# A nanobody against a helix-and-strand surface of a Dabb family protein

The surface that this nanobody covers on its target, a bacterial Dabb family protein, is mostly helical, with a short stretch of strand and a loop lysine alongside. It mixes nonpolar side chains with charged ones.

Target sequence: MFIHIFGFRWKPAATDEDKARARKEILAFRNVIAGLAAVNVGRNLSERAQGYEFCGLMTFTSKEAFDAYFTHPAHMALLDWLVPLIDPVELDFEA

Starting nanobody sequence: QVQLQESGGGLVQPGGSLRLSCAASGFTFDDWPMSWVRQAPGEGREWVSGINRDDGRTDYADSVKGRFTIARDNVKNTLYLLMDSLKSDDTAVYYCAKSYFFSRRNYGRYISSWGQGTQVTVSS

Co-folded model of the target and the binder:
């Protein structure tokens, strides 16, 4: 299994509509991304969140499935509008 | 209509220095991380360095760390790569890239757009 964890700090320009859109589009990846076994998105409840309010976890069946995800049209379409609105962190590992 | 125009490449001897520049237009430069990627003859593209949009955080491939410096000028919409202590292994076409993220080494997947490149040749 390959685990992809991410967190976003939102830029001031990000609206609640943008945040809801990000959640909706990321959750929809389970319907179109081959080898995506699970996707979870939620609010960071940690006292050590360091401003990363928006959290996600994606579980891929393999590293190869994760590598294919990064060029998938749905992922690229998300990033084209999302990147200006976030300061992200990622944790990627095999389990 | 993203446009990225690299310049400053050339022929240089080992140990020499070059400064690459990249003029950016067609997007809000300040909103995007930027990076440098290179491609040596007969090889795949290699991420070299990235710089974040607002806090100036930088990251470098291990092969260039300590020798190369990435910088950006958000007033002039220009990205720079200062290359010192050049080696023959640095010979490549260098591309300026509009990136999704600044620090994802070895993954070209985080490139939204890139330019035509500028040739750097390091030869004795």
């Amino acid at each position: 299994m390959f685990i992809h964890i991410f967190g976003f700090r939102w830029k001031p320009a990000a609206t609640d509509e943008d945040k809801a859109r990000a959640r909706k589009e990321i959750l929809a990846f389970r319907n179109v991304i081959a080898g995506l076994a699970a996707v979870n998105v939620g609010r960071n409840l940690s006292e050590r969140a360091q401003g990363y309010e928006f959290c996600g976890l994606m579980t891929f069946t393999s590293k190869e499935a994760f590598d294919a995800y990064f060029t998938h049209p749905a992922h690229m379409a998300l990033l084209d509008w999302l990147v200006p609105l976030i300061d992200p962190v990622e944790l990627d590992f095999e389990a | 209509q993203v446009q990225l125009q690299e310049s400053g490449g050339g022929l240089v001897q080992p140990g020499g220095s070059l400064r690459l520049s990249c003029a950016a237009s067609g997007f809000t430069f300040d909103d995007w991380p930027m990076s440098w990627v290179r491609q040596a003859p007969g090889e795949g593209r290699e991420w070299v360095s990235g710089i974040n949009r607002d806090d100036g955080r930088t990251d470098y491939a291990d092969s260039v760390k300590g020798r190369f410096t990435i910088a950006r000028d958000n007033v002039k919409n220009t990205l720079y790569l200062l290359m010192d202590s050049l080696k023959s292994d640095d010979t490549a076409v260098y591309y300026c890239a509009k990136s999704y993220f600044f620090s994802r080494r070895n993954y070209g997947r985080y490139i939204s757009s890139w330019g035509q490149g500028t040739q750097v040749t390091v030869s004795s």

Every structure and binding outcome here comes from prediction, not measurement. Residues are numbered sequentially along each chain, without an antibody numbering scheme. At each step a script mutates the working design, the best one so far, and only an improvement is carried forward.

## CDR1 and CDR2 where helix meets strand

Step 1 makes D31→F in CDR1, where the aspartate rests against target P84. The binder is predicted to end up binding worse, and D31 stays. The variant cannot be placed reliably on the target, so its contacts are unknown, but a phenyl ring may be too bulky here.

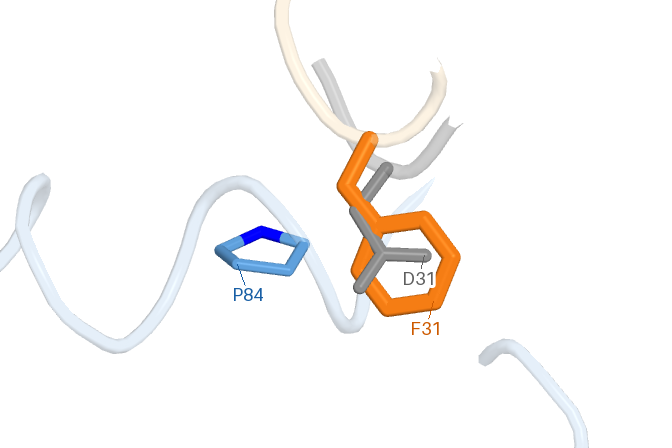
D31→F beside target P84, with the old side chain in gray, the new one in orange and the target in blue. These views use one predicted model apiece and draw its polar contacts as dashes; the discussion ignores those that don't recur across predictions.

Step 2 combines R53→L and R57→H in CDR2. R53 hydrogen-bonds to the backbone of target V83 and I86, close to the like charge of target K11, while R57 only grazes target D87. Predicted binding trails that of the working design, and both arginines stay. No dependable pose emerges. Leucine's side chain cannot form the hydrogen bonds, a plausible cause, although the two mutations are not separated.

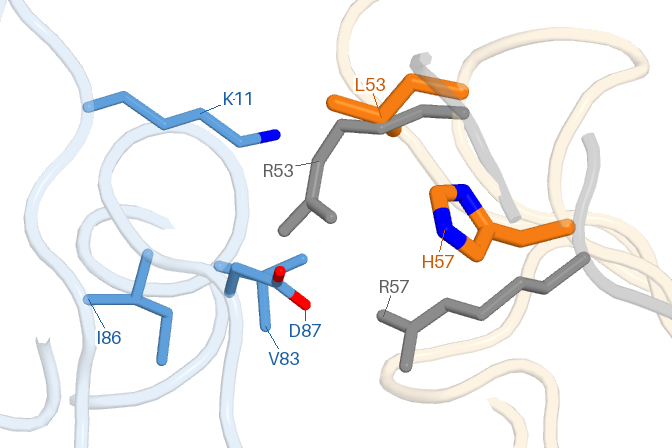
R53→L and R57→H with target K11, V83, I86 and D87.

## CDR3 along the helical face

Step 3 makes R104→N at a binder position with no lasting target contact. Relative to the working design, the mutation seems to leave modelled complex formation unaffected, and it is not kept. The asparagine finds no steady partner either, which suggests that this charge contributes little.

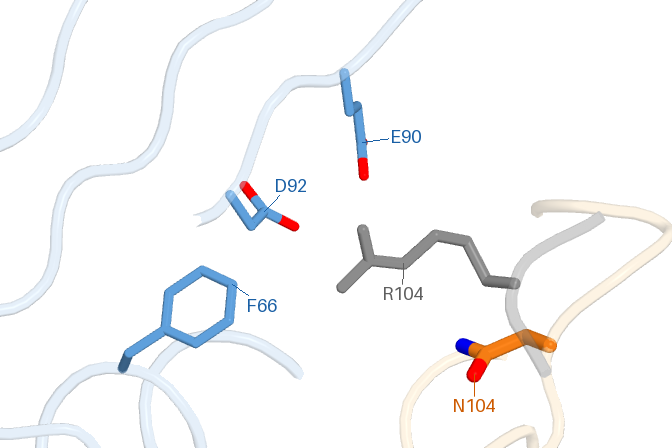
R104→N with target F66, E90 and D92.

Step 4, Y110→L, replaces a tyrosine that just brushes target E90. The mutant is expected to bind more avidly and becomes the working design. L110 settles against target F70 and T71, so the likely gain is nonpolar packing that the tyrosine does not supply in this setting.

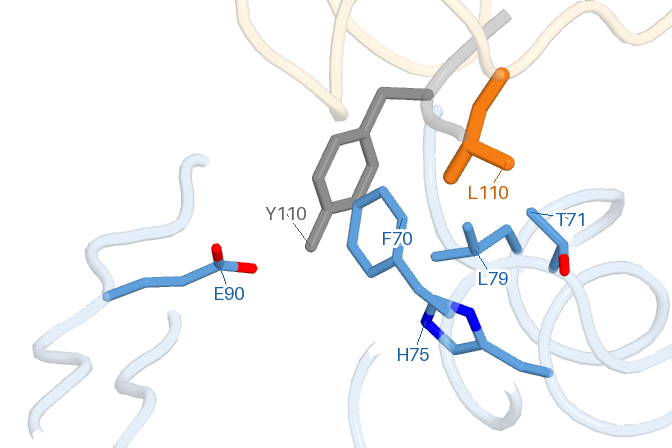
Y110→L with target F70, T71, H75, L79 and E90.

Step 5 makes I111→F, where the isoleucine has only a glancing contact with target M76. The binder ends up with about the same predicted binding, and I111 stays. Phenylalanine also merely skims M76, so the larger side chain apparently adds no useful packing.

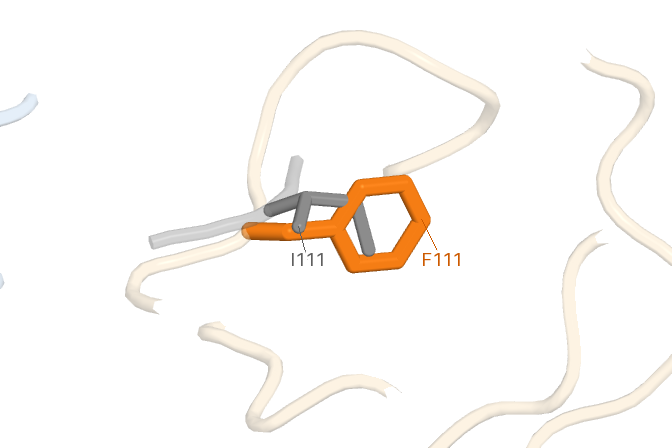
I111→F, with no target residue near enough to be drawn.

## The patch around target V83

Step 6 makes Y100→N in CDR3. The tyrosine lies across target M76, L79, D80 and V83 and hydrogen-bonds to D80. Computed binding falls far behind that of the working design, which keeps Y100. The variant has no trustworthy pose. Asparagine can form hydrogen bonds, but it is probably too short and polar to cover this largely hydrophobic stretch of helix.

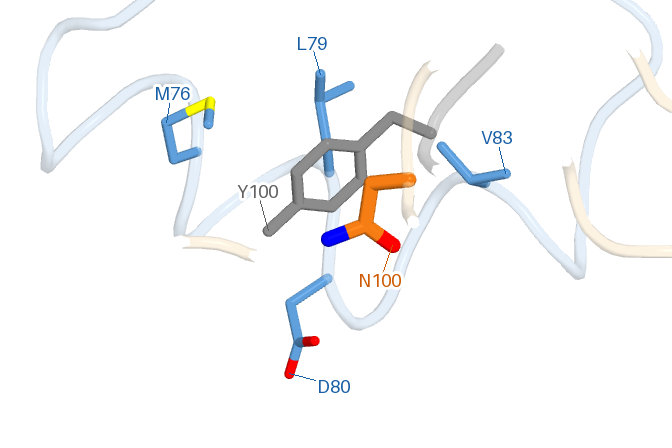
Y100→N with target M76, L79, D80 and V83.

Step 7, W32→K, replaces a CDR1 tryptophan that leans on target D80, V83 and P84. In the prediction, the mutation strongly disfavors complex formation, and it is discarded. The binder's placement becomes uncertain. Although lysine could in principle pair with target D80, its flexible, charged chain is likely a poor substitute for a ring against valine and proline.

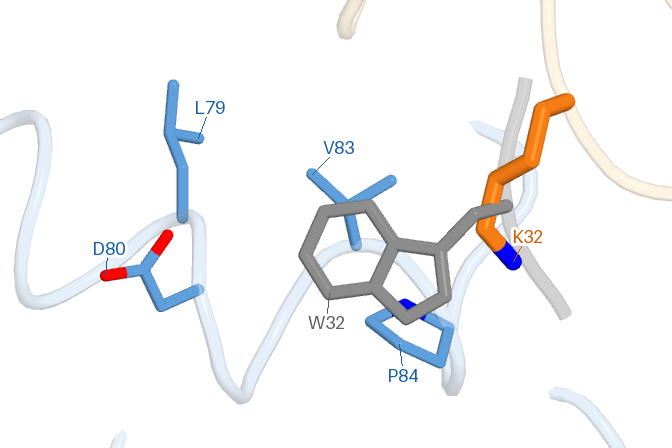
W32→K with target L79, D80, V83 and P84.

Step 8 pairs D31→S with W32→F. Both original residues touch target P84, and the tryptophan also reaches D80 and V83. The double mutant should bind more avidly, according to the model, and both mutations are carried forward. S31 stays on P84, F32 meets V83 and P84, and binder R53 and F101 now also pack against target V83. Smaller CDR1 side chains may let the neighboring loops sit closer, but neither mutation can be credited alone.

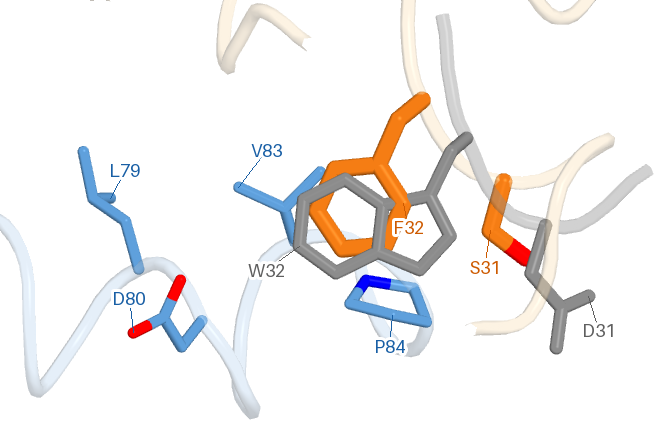
D31→S and W32→F with target L79, D80, V83 and P84.

## The contact at target F70

Step 9, L110→Y, restores the starting residue at a position where leucine now contacts target F70, T71 and M76. The binder is predicted to bind better, and Y110 joins the working design. The tyrosine lies against target F70, while binder N106 loses its contact with that ring. These contacts do not readily explain the gain. Since the preference is opposite to that in step 4, the best residue here appears to depend on the intervening CDR1 mutations.

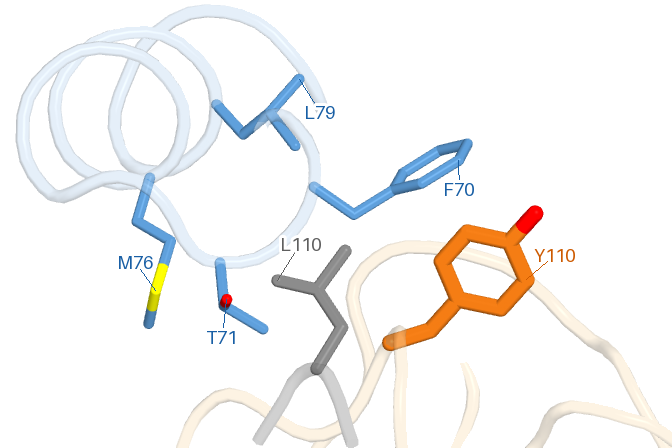
L110→Y with target F70, T71, M76 and L79.

Step 10, Y110→F, removes the hydroxyl from the ring that sits on target F70. Predicted binding resembles that of the working design, so Y110 stays. Phenylalanine keeps the contact, which implies that the ring matters more than the hydroxyl.

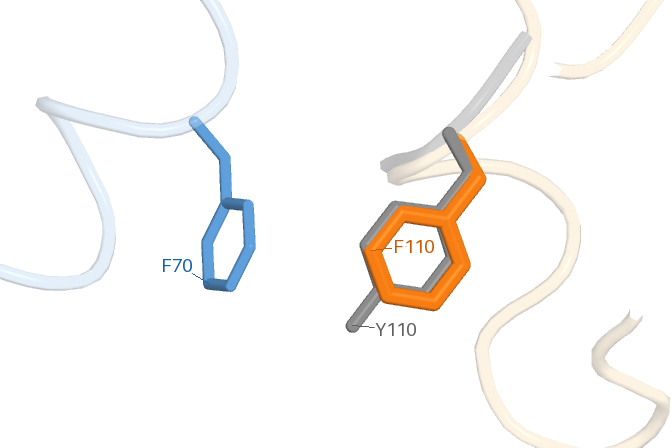
Y110→F beside target F70.

## The ends of CDR3 and neighboring CDR1

Step 11 makes S99→L near the start of CDR3, where the serine has no persistent contact with the target. The mutation seems to favor complex formation in the model, and L99 is carried forward. Leucine makes no steady target contact either, but binder F32 now reaches target D80. The effect is probably indirect, perhaps through packing within the nanobody that supports its loops.

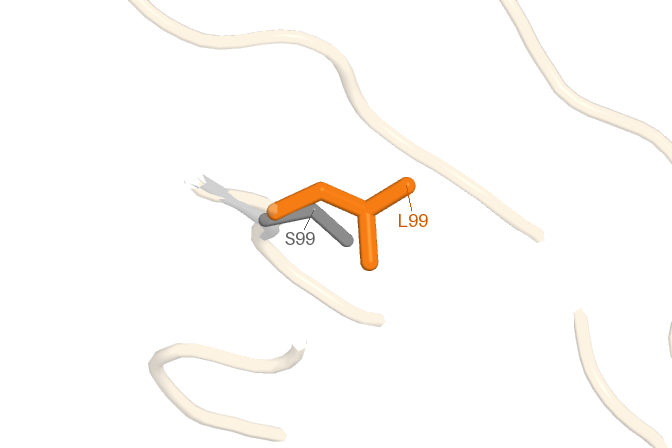
S99→L, with no target residue close enough to show.

Step 12 combines F32→L with S112→D. F32 covers target D80, V83 and P84, whereas S112 lightly touches target M76 and D80. The mutant is expected to bind far less avidly, and neither mutation is kept. No reliable pose is found. The loss of the ring, repulsion between the new aspartate and target D80, or both could be responsible.

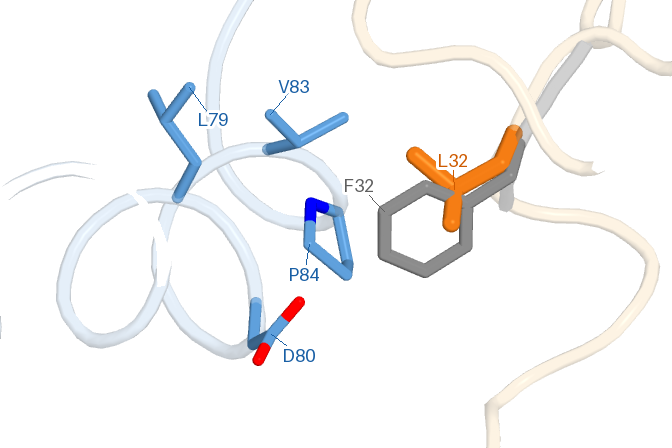
F32→L, laid onto the earlier design's pose, with target L79, D80, V83 and P84.

## The middle of CDR3 and the target strand

Step 13, R105→P, replaces a CDR3 arginine that has no stable partner on the target. The binder ends up binding about as well as before in the prediction, and R105 stays. Proline likewise makes no lasting contact, and the loop seems to tolerate its more restricted backbone.

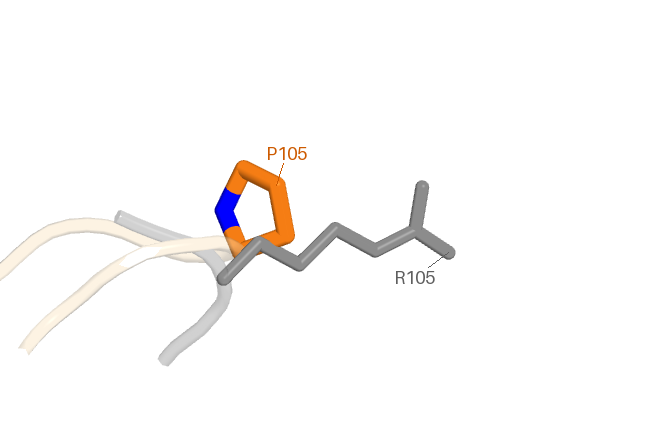
R105→P, with no target residue within drawing range.

Step 14 joins R53→F with F101→G. Besides its backbone hydrogen bonds near target K11, R53 by now packs against target V83 and forms a salt bridge with target D87. F101 rests on target L79, V83 and P88. Computed binding trails that of the working design by a wide margin, and both mutations are dropped. The complex cannot be modelled with confidence. Phenylalanine cannot supply arginine's polar bonds and glycine has no side chain to pack, so either loss may contribute.

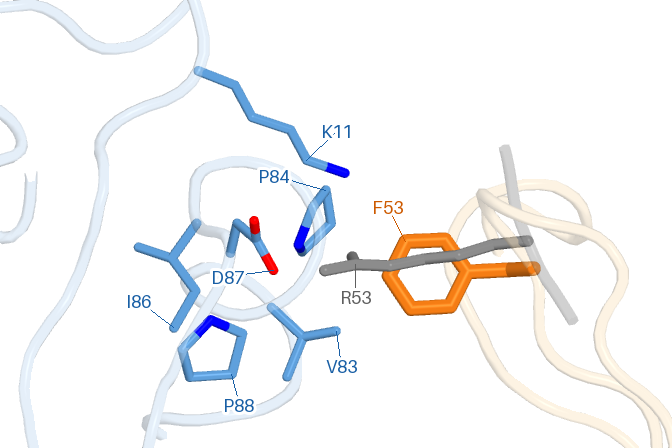
R53→F with target K11, V83, P84, I86, D87 and P88.

Step 15 makes G108→E, at a CDR3 glycine without a steady target contact. Modelled complex formation seems unaffected, and G108 stays. The glutamate gains no regular partner, and binder F32 loses its contact with target D80, which suggests that this contact is not decisive by itself.

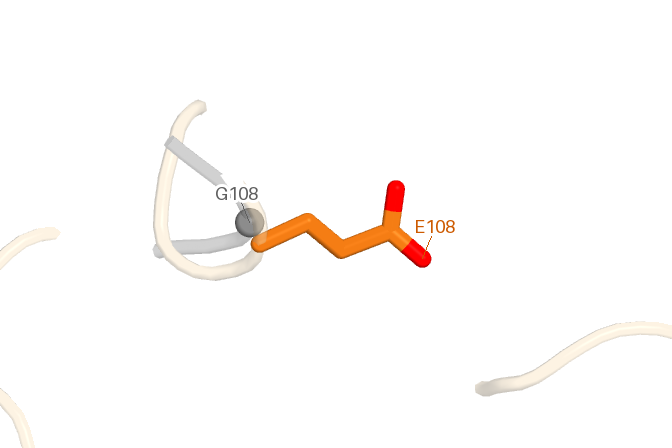
G108→E, with no target residue near enough to appear.

## The flanks at target D67, P84 and P88

Step 16 makes R109→Y in CDR3. The arginine forms a salt bridge with target D67 and lies against target F70, near the like charge of target K63. The mutant is predicted to bind less avidly and is set aside. Tyrosine keeps the F70 contact but cannot form the salt bridge, and binder F32 and K98 lose, respectively, their packing and salt bridge with target D80. The lost interactions apparently outweigh any relief of repulsion from K63.

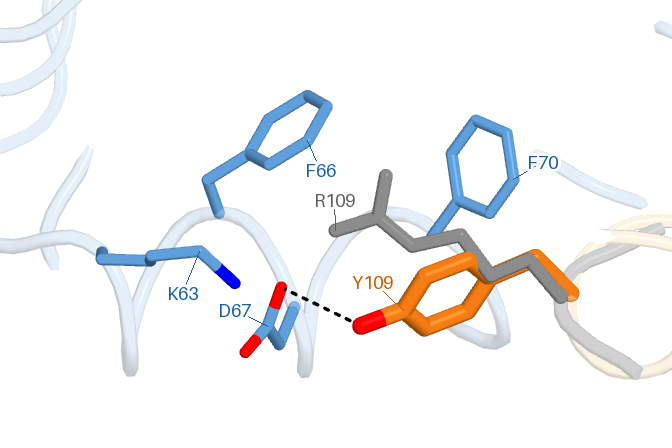
R109→Y with target K63, F66, D67 and F70.

Step 17, S31→W, replaces the CDR1 serine that sits against target P84. Predicted binding ends up far worse, and S31 stays. Tryptophan still touches P84, and binder R109 gains a salt bridge with target D92. However, binder R53 loses its packing against target V83, its hydrogen bond to the I86 backbone and its salt bridge with D87. Bulk at position 31 probably displaces CDR2, a reading consistent with step 1.

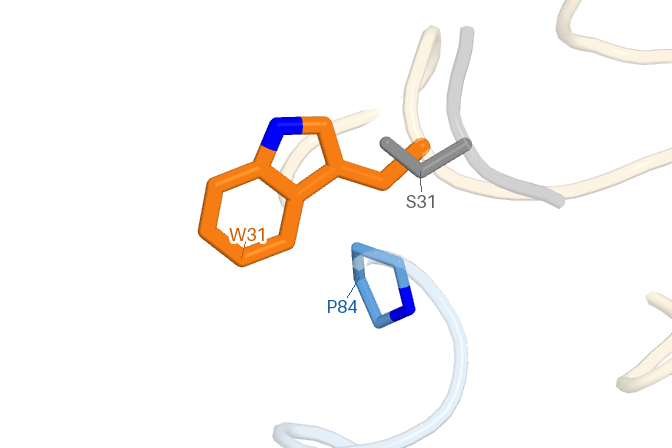
S31→W beside target P84.

Step 18, F101→Y, adds a hydroxyl to the CDR3 ring that contacts target L79, V83 and P88. Computed binding falls short of that of the working design, which keeps F101. Tyrosine touches the same residues, so the contacts alone do not explain the loss. One possibility is the cost of removing water from a hydroxyl in nonpolar surroundings.

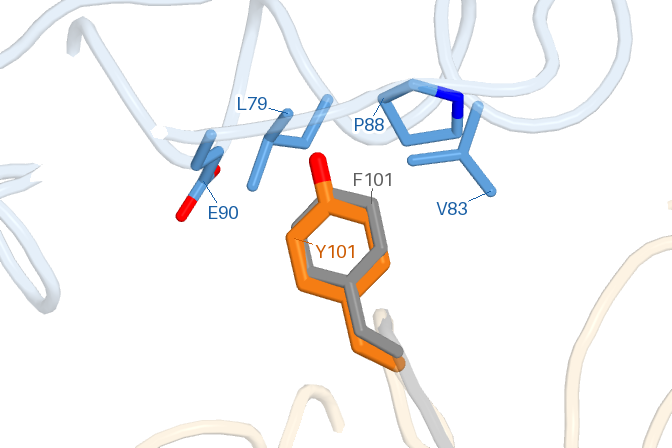
F101→Y with target L79, V83, P88 and E90.

Step 19, R109→I, again replaces the arginine that pairs with target D67 and rests on target F70. Relative to the working design, the mutation is predicted to disfavor complex formation strongly, and R109 stays. Isoleucine scarcely reaches F70. It gives up both the salt bridge and the packing, which may be why it fares worse than tyrosine.

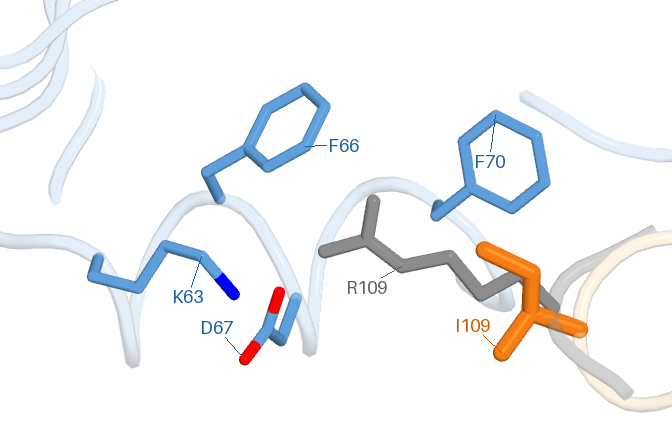
R109→I with target K63, F66, D67 and F70.

## The interface as a whole

The best design overall carries D31→S, W32→F and S99→L, with tyrosine restored at position 110. It is predicted to bind far better than the starting nanobody, and its interface is modelled with confidence.

Final nanobody sequence: QVQLQESGGGLVQPGGSLRLSCAASGFTFDSFPMSWVRQAPGEGREWVSGINRDDGRTDYADSVKGRFTIARDNVKNTLYLLMDSLKSDDTAVYYCAKLYFFSRRNYGRYISSWGQGTQVTVSS

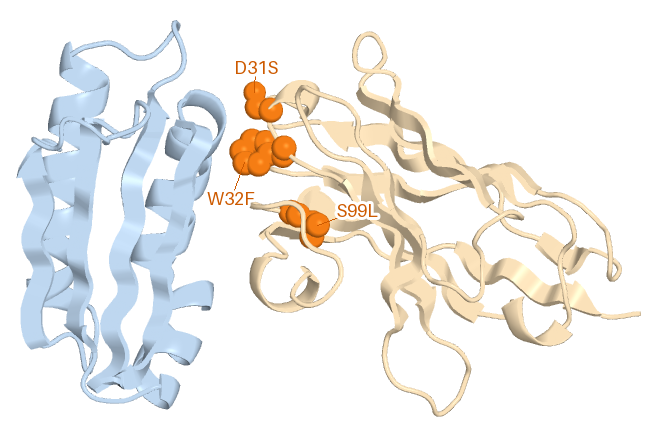
The whole final complex, with the target in pale blue, the binder in pale orange and the side chains that differ from the start as orange spheres.

The predictions favor aromatic cover for the nonpolar patch formed by target M76, L79, V83, P84 and P88. On the binder, this means phenylalanine at 32 beside a small residue at 31, tyrosine at 100, where it also hydrogen-bonds to target D80 and the M76 backbone, and phenylalanine at 101. With that CDR1, either tyrosine or phenylalanine at 110 suits target F70. Leucine at 99 appears to help indirectly.

Around the patch, the predictions favor arginines that combine packing with polar bonds: binder R53 at target V83, I86 and D87, and binder R109 at target D67 and F70. The evidence is more direct for R109, since R53 is only ever mutated together with another residue. Salt bridges from binder D54 to target K11 and from binder K98 to target D80 complete the modelled interface, though neither binder residue is tested.

The changes to avoid in the binder, by these predictions, are a bulky ring at 31, a polar side chain in place of the ring at 32 or 100, a hydroxyl at 101, and the loss of either arginine. The mutations tried at 104, 105, 108 and 111, which have little or no contact with the target, leave predicted binding about the same.